Mutating an antibody Fv against a DUF2442 protein

The target was a DUF2442 domain-containing protein from Bacillales, possibly a single domain of it. Its site combined strands, parts of helices and loops rich in acidic residues.

Target sequence: MRITSVIPTRNFKLLLVFDMQEYRIVDIRKFLKDDSGLLAEVRDDLELFLQVTLDDIAGTVCWPNGVDFEPALLYQECMDVDFP

Starting Fv: VH: EVQLVESGPALVKPTQTLTLTCSFSGFSLSSGDVALSWIRQPPGKALEWLALIYSYGGKDYITYSSSLKTRLTISKDTSKSQVVLTMTNMDPVDTATYYCARSFGPSPLSRFGFDLWGRGTLVTVSS VL: QPVLTQPPSASGTPGQRVTISCSGSSSNKEIRVVSWYQQVPGTAPKLLIYGASNRPSGVPDRFSGSKSATSASLAISGLQSEDEADYYCAAKLRRDSFDLVFGGGTKLTVL

All structures and outcomes here came from computational prediction, and none was checked by experiment. Binder residues carry H: or L: for the heavy or light chain, target residues have no prefix, and numbering is sequential along each chain.

Initially, CDR-H2 lay against P64, CDR-H3 reached D55, and the light chain faced the loop around D68. Each round mutated the best design so far, called the reference, and was compared with it.

Round 1 changed Y to M at position L:50, and predicted binding stayed about the same. This framework tyrosine only grazed I57, and methionine made no lasting contact, so little seemed to be at stake. The reference was kept.

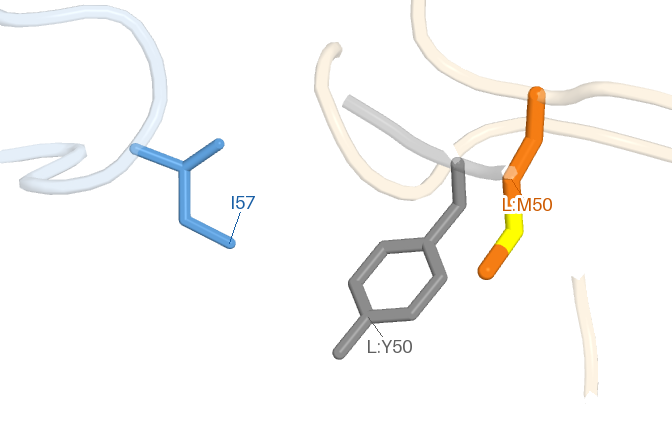
Y to M at position L:50 is shown beside I57, with the old side chain gray, the new one orange and the target blue. Only one of the repeated predictions is pictured each time, with dashes for its possible hydrogen bonds; the description keeps to bonds found in a majority of the models.

Round 2, R to P at position L:95, was predicted to bind worse. The CDR-L3 arginine had rested against F69, while the mutant could not be placed reliably. Proline has little reach and restricts the backbone, either of which might have mattered.

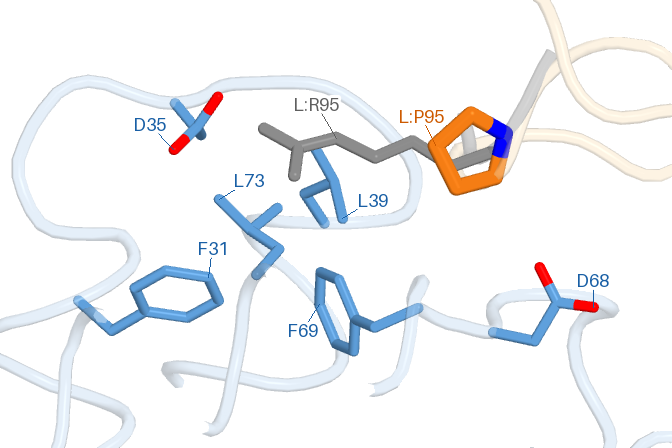
R to P at position L:95 is shown with L39, D68 and F69.

In round 3, Y to M at position H:56 came out behind in the prediction. The CDR-H2 tyrosine had covered Q51 and P64. A flexible methionine may have replaced that flat ring poorly, although the mutant's binding geometry was too uncertain to tell.

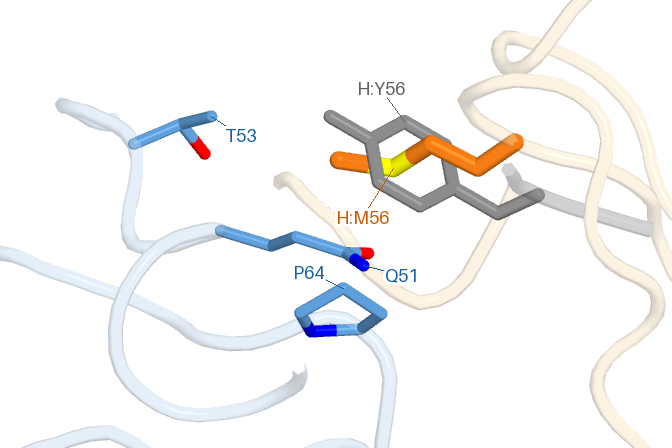
Y to M at position H:56 is shown with Q51, T53 and P64.

Round 4 paired S to Y at position H:55 with F to L at position L:98. The design was predicted to bind better and became the reference. Neither residue at H:55, in CDR-H2, steadily touched the target, and the CDR-L3 leucine met G66 as phenylalanine had. Elsewhere, L:R32 gained contact with E70 and H:S110 lost its hydrogen bond to D55, which did not clearly explain the gain.

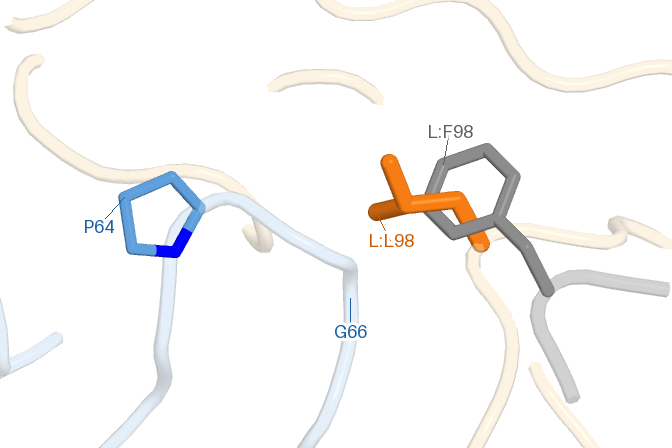
F to L at position L:98 is shown with P64 and G66.

Round 5 combined Y to H at position H:61 with S to V at position H:107 and was predicted to bind far more weakly. The CDR-H2 tyrosine had lain against P64 and N65, and the CDR-H3 serine had hydrogen-bonded to D55, which a valine side chain cannot do. No dependable model of the complex emerged, and either mutation could have been responsible.

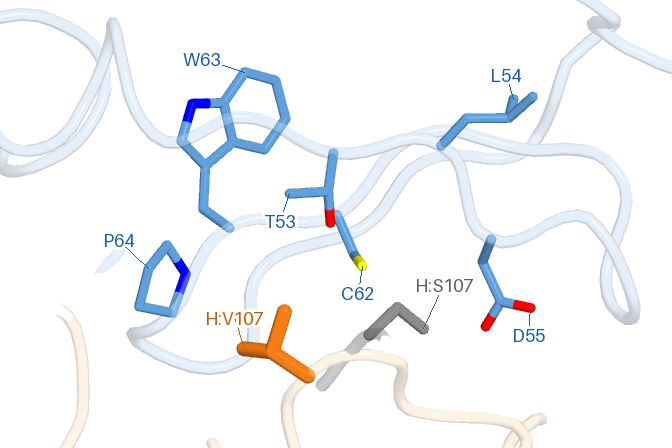
S to V at position H:107 is shown with D55, C62 and their neighbours.

In round 6, D to E at position L:99 was expected to enhance affinity and was carried forward. Neither acid at this CDR-L3 position made steady target contact. However, H:S110 recovered its bond to D55 and the H:G57 backbone bonded to Q51, while L:R32 left E70. The longer side chain may have acted indirectly by adjusting the loops.

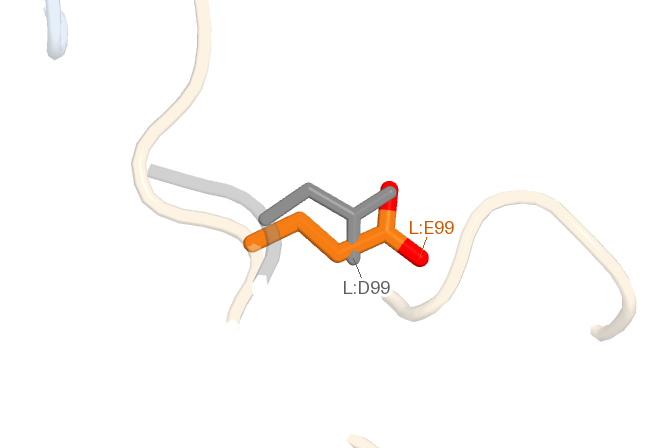
D to E at position L:99 is shown with no target residue close enough to draw.

Round 7 introduced G to D at position L:51 and S to Y at position L:97, and came out behind in the prediction. In CDR-L2, where glycine had skimmed I57, aspartate contacted I57 and A58 and bonded to the A58 backbone. The CDR-L3 mutation traded a faint touch on G66 for one on L38. Meanwhile, H:Y54 lost its packing against P64 and H:G57 its bond to Q51, perhaps outweighing the new contacts.

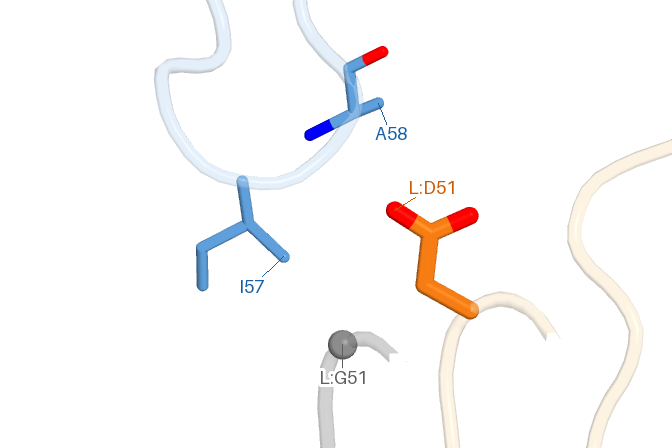
G to D at position L:51 is shown with I57 and A58.

Round 8, Y to E at position H:54, was expected to reduce affinity greatly. This CDR-H2 tyrosine had both pressed against P64 and hydrogen-bonded to its backbone. The mutant's placement was uncertain, but a charged glutamate, lacking both ring and hydroxyl donor, probably could fill neither role.

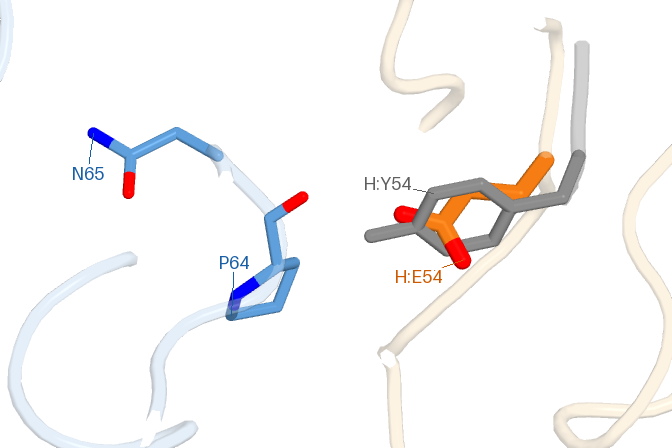
Y to E at position H:54 is shown with P64 and N65.

With S to D at position H:107 and S to G at position L:97, round 9 was predicted to bind more weakly. Aspartate lay against D55 and C62, replacing serine's hydrogen bond to D55 with two neighbouring negative charges. That repulsion plausibly outweighed a new backbone hydrogen bond between L:G97 and G66.

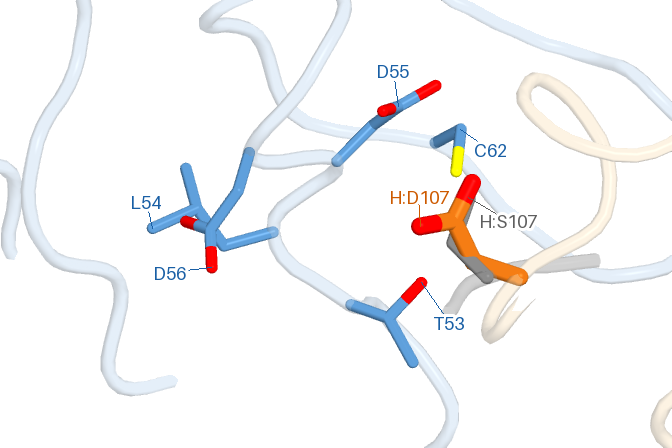
S to D at position H:107 is shown with D55, D56 and C62.

Round 10 changed F to A at position H:112 and A to S at position L:52. It came out ahead in the prediction and became the reference. These positions, in CDR-H3 and CDR-L2, had no stable target contact before or after. Packing was gained between H:Y56 and Q51, H:P106 and D55, and H:S107 and C62, although H:G57 lost its bond to Q51. The loops may have settled differently, but neither mutation could be credited alone.

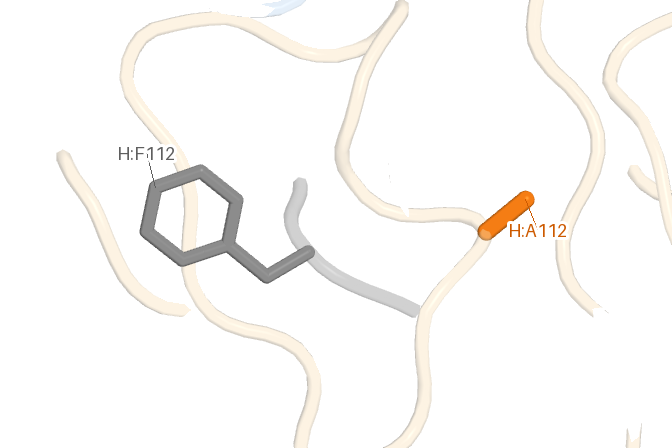
F to A at position H:112 is shown with the old binder laid onto the new pose and no target residue nearby.

Round 11 tested Y to H at position H:61 alone and was predicted to bind far worse. Histidine only brushed P64, where tyrosine had covered both P64 and N65. H:Y54, H:Y56 and H:P106 also lost contacts, suggesting that the larger ring helped seat the heavy chain.

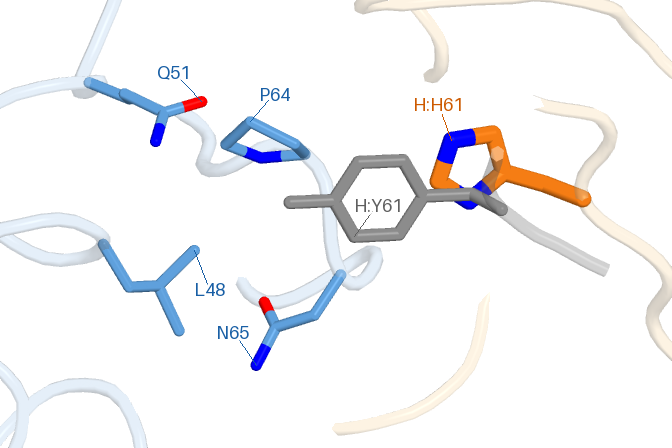
Y to H at position H:61 is shown with L48, Q51, P64 and N65.

In round 12, Y to M at position H:61 and S to N at position H:107 came out far behind in the prediction. Methionine scarcely reached P64, and asparagine stayed against D55 and C62 without serine's hydrogen bond. The same three neighbouring contacts vanished as in round 11, and new light-chain contacts with F69, E70 and L73 apparently did not compensate.

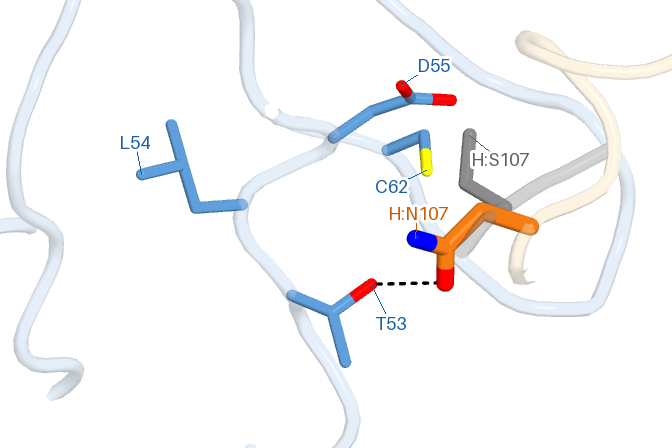
S to N at position H:107 is shown with T53, L54, D55 and C62.

Round 13 joined P to D at position H:108 with L to A at position L:98 and was expected to reduce affinity sharply. The CDR-H3 proline had fitted against C62 and G66, whereas aspartate brought negative charge near D55. Alanine kept only a trace of leucine's contact with G66 and none with N65. H:Y54 and H:S107 lost their hydrogen bonds too. Both repulsion and lost packing may have contributed.

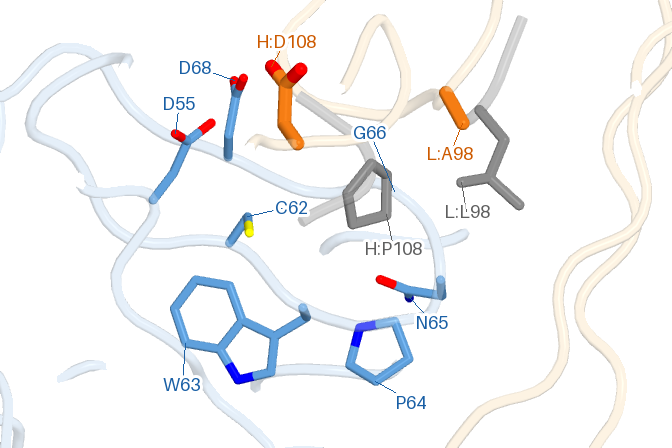
P to D at position H:108 and L to A at position L:98 are shown with D55, C62, N65 and G66.

Round 14 combined Y to H at position H:61 with P to F at position H:106 and was predicted to bind much more weakly. Histidine kept contact with P64 this time but again missed N65. In CDR-H3, proline had touched D55 and I57, while the bulkier phenylalanine found no steady partner. Given round 11, the histidine alone might have caused a large loss.

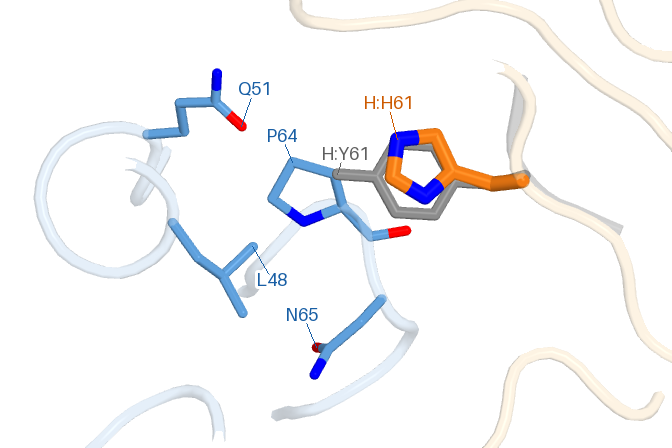
Y to H at position H:61 is shown among L48, Q51, P64 and N65.

Round 15, with R to L at position L:95 and D to E at position L:96, was predicted to bind worse. Arginine had lain along D68 and F69 and shared a backbone hydrogen bond with D68, whereas leucine merely skirted G66 to D68. Both acids at L:96 touched L39, making the arginine's removal the likelier cause. L:R32 gained a salt bridge to E70, but H:L109 left C62.

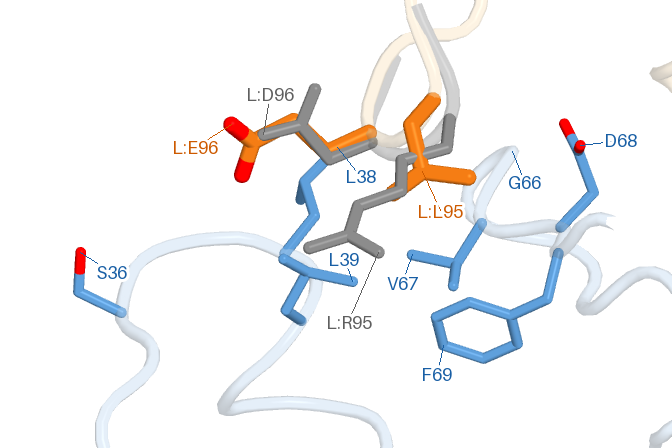
R to L at position L:95 and D to E at position L:96 are shown with L39, D68 and F69.

In round 16, Y to R at position H:56 and G to H at position L:51 came out far behind in the prediction. Arginine retained contact with P64 but lost Q51. Histidine reached I57 and A58 and bonded to D55, while H:P106 lost D55 and I57, and H:S107 lost C62. As in round 7, a side chain at L:51 may have gained contacts at the heavy chain's expense, though it was never tested alone.

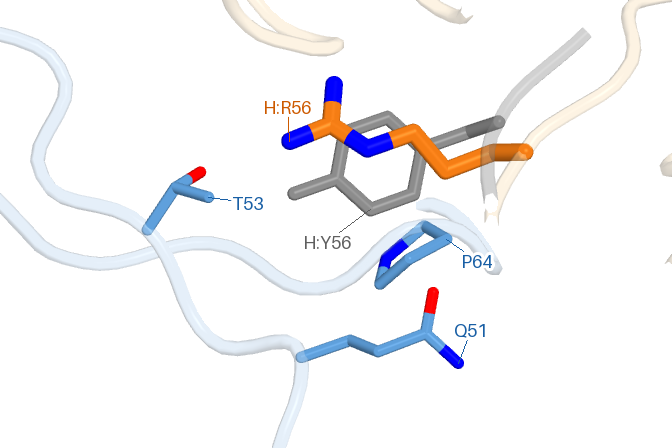
Y to R at position H:56 is shown with Q51, T53 and P64.

The best design was the reference from round 10, carrying H:Y55, H:A112, L:S52, L:L98 and L:E99. It was predicted to bind far more tightly than the start, with moderate confidence in the modelled interface.

Final Fv: VH: EVQLVESGPALVKPTQTLTLTCSFSGFSLSSGDVALSWIRQPPGKALEWLALIYYYGGKDYITYSSSLKTRLTISKDTSKSQVVLTMTNMDPVDTATYYCARSFGPSPLSRAGFDLWGRGTLVTVSS VL: QPVLTQPPSASGTPGQRVTISCSGSSSNKEIRVVSWYQQVPGTAPKLLIYGSSNRPSGVPDRFSGSKSATSASLAISGLQSEDEADYYCAAKLRRDSLELVFGGGTKLTVL

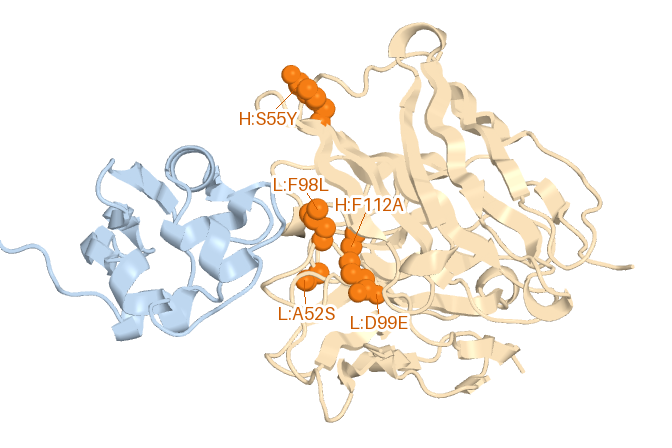
The final complex is shown with the target pale blue, the binder pale orange and the mutated side chains as orange spheres.

Overall, the predictions favored tyrosines at H:54, H:56 and H:61 around P64, consistent with the way aromatic rings pack against proline. Near D55, they favored small hydroxyl donors at H:107 and H:110, with prolines at H:106 and H:108 and leucine at H:109 supplying nonpolar contact. On the light chain, positive L:R32 and L:K92 paired with D68, L:R95 lay along D68 and F69, and L:L98 covered N65 and G66. The roles of H:109, H:110, L:32 and L:92 rested on modelled contacts alone, since they were never mutated.

The predictions disfavored designs that replaced those three tyrosines or L:R95, put acids in CDR-H3 beside D55, or enlarged L:G51, although several of these mutations were only tried in pairs. They favored keeping the central contacts intact and adjusting the residues around them, mostly at positions with no steady target contact.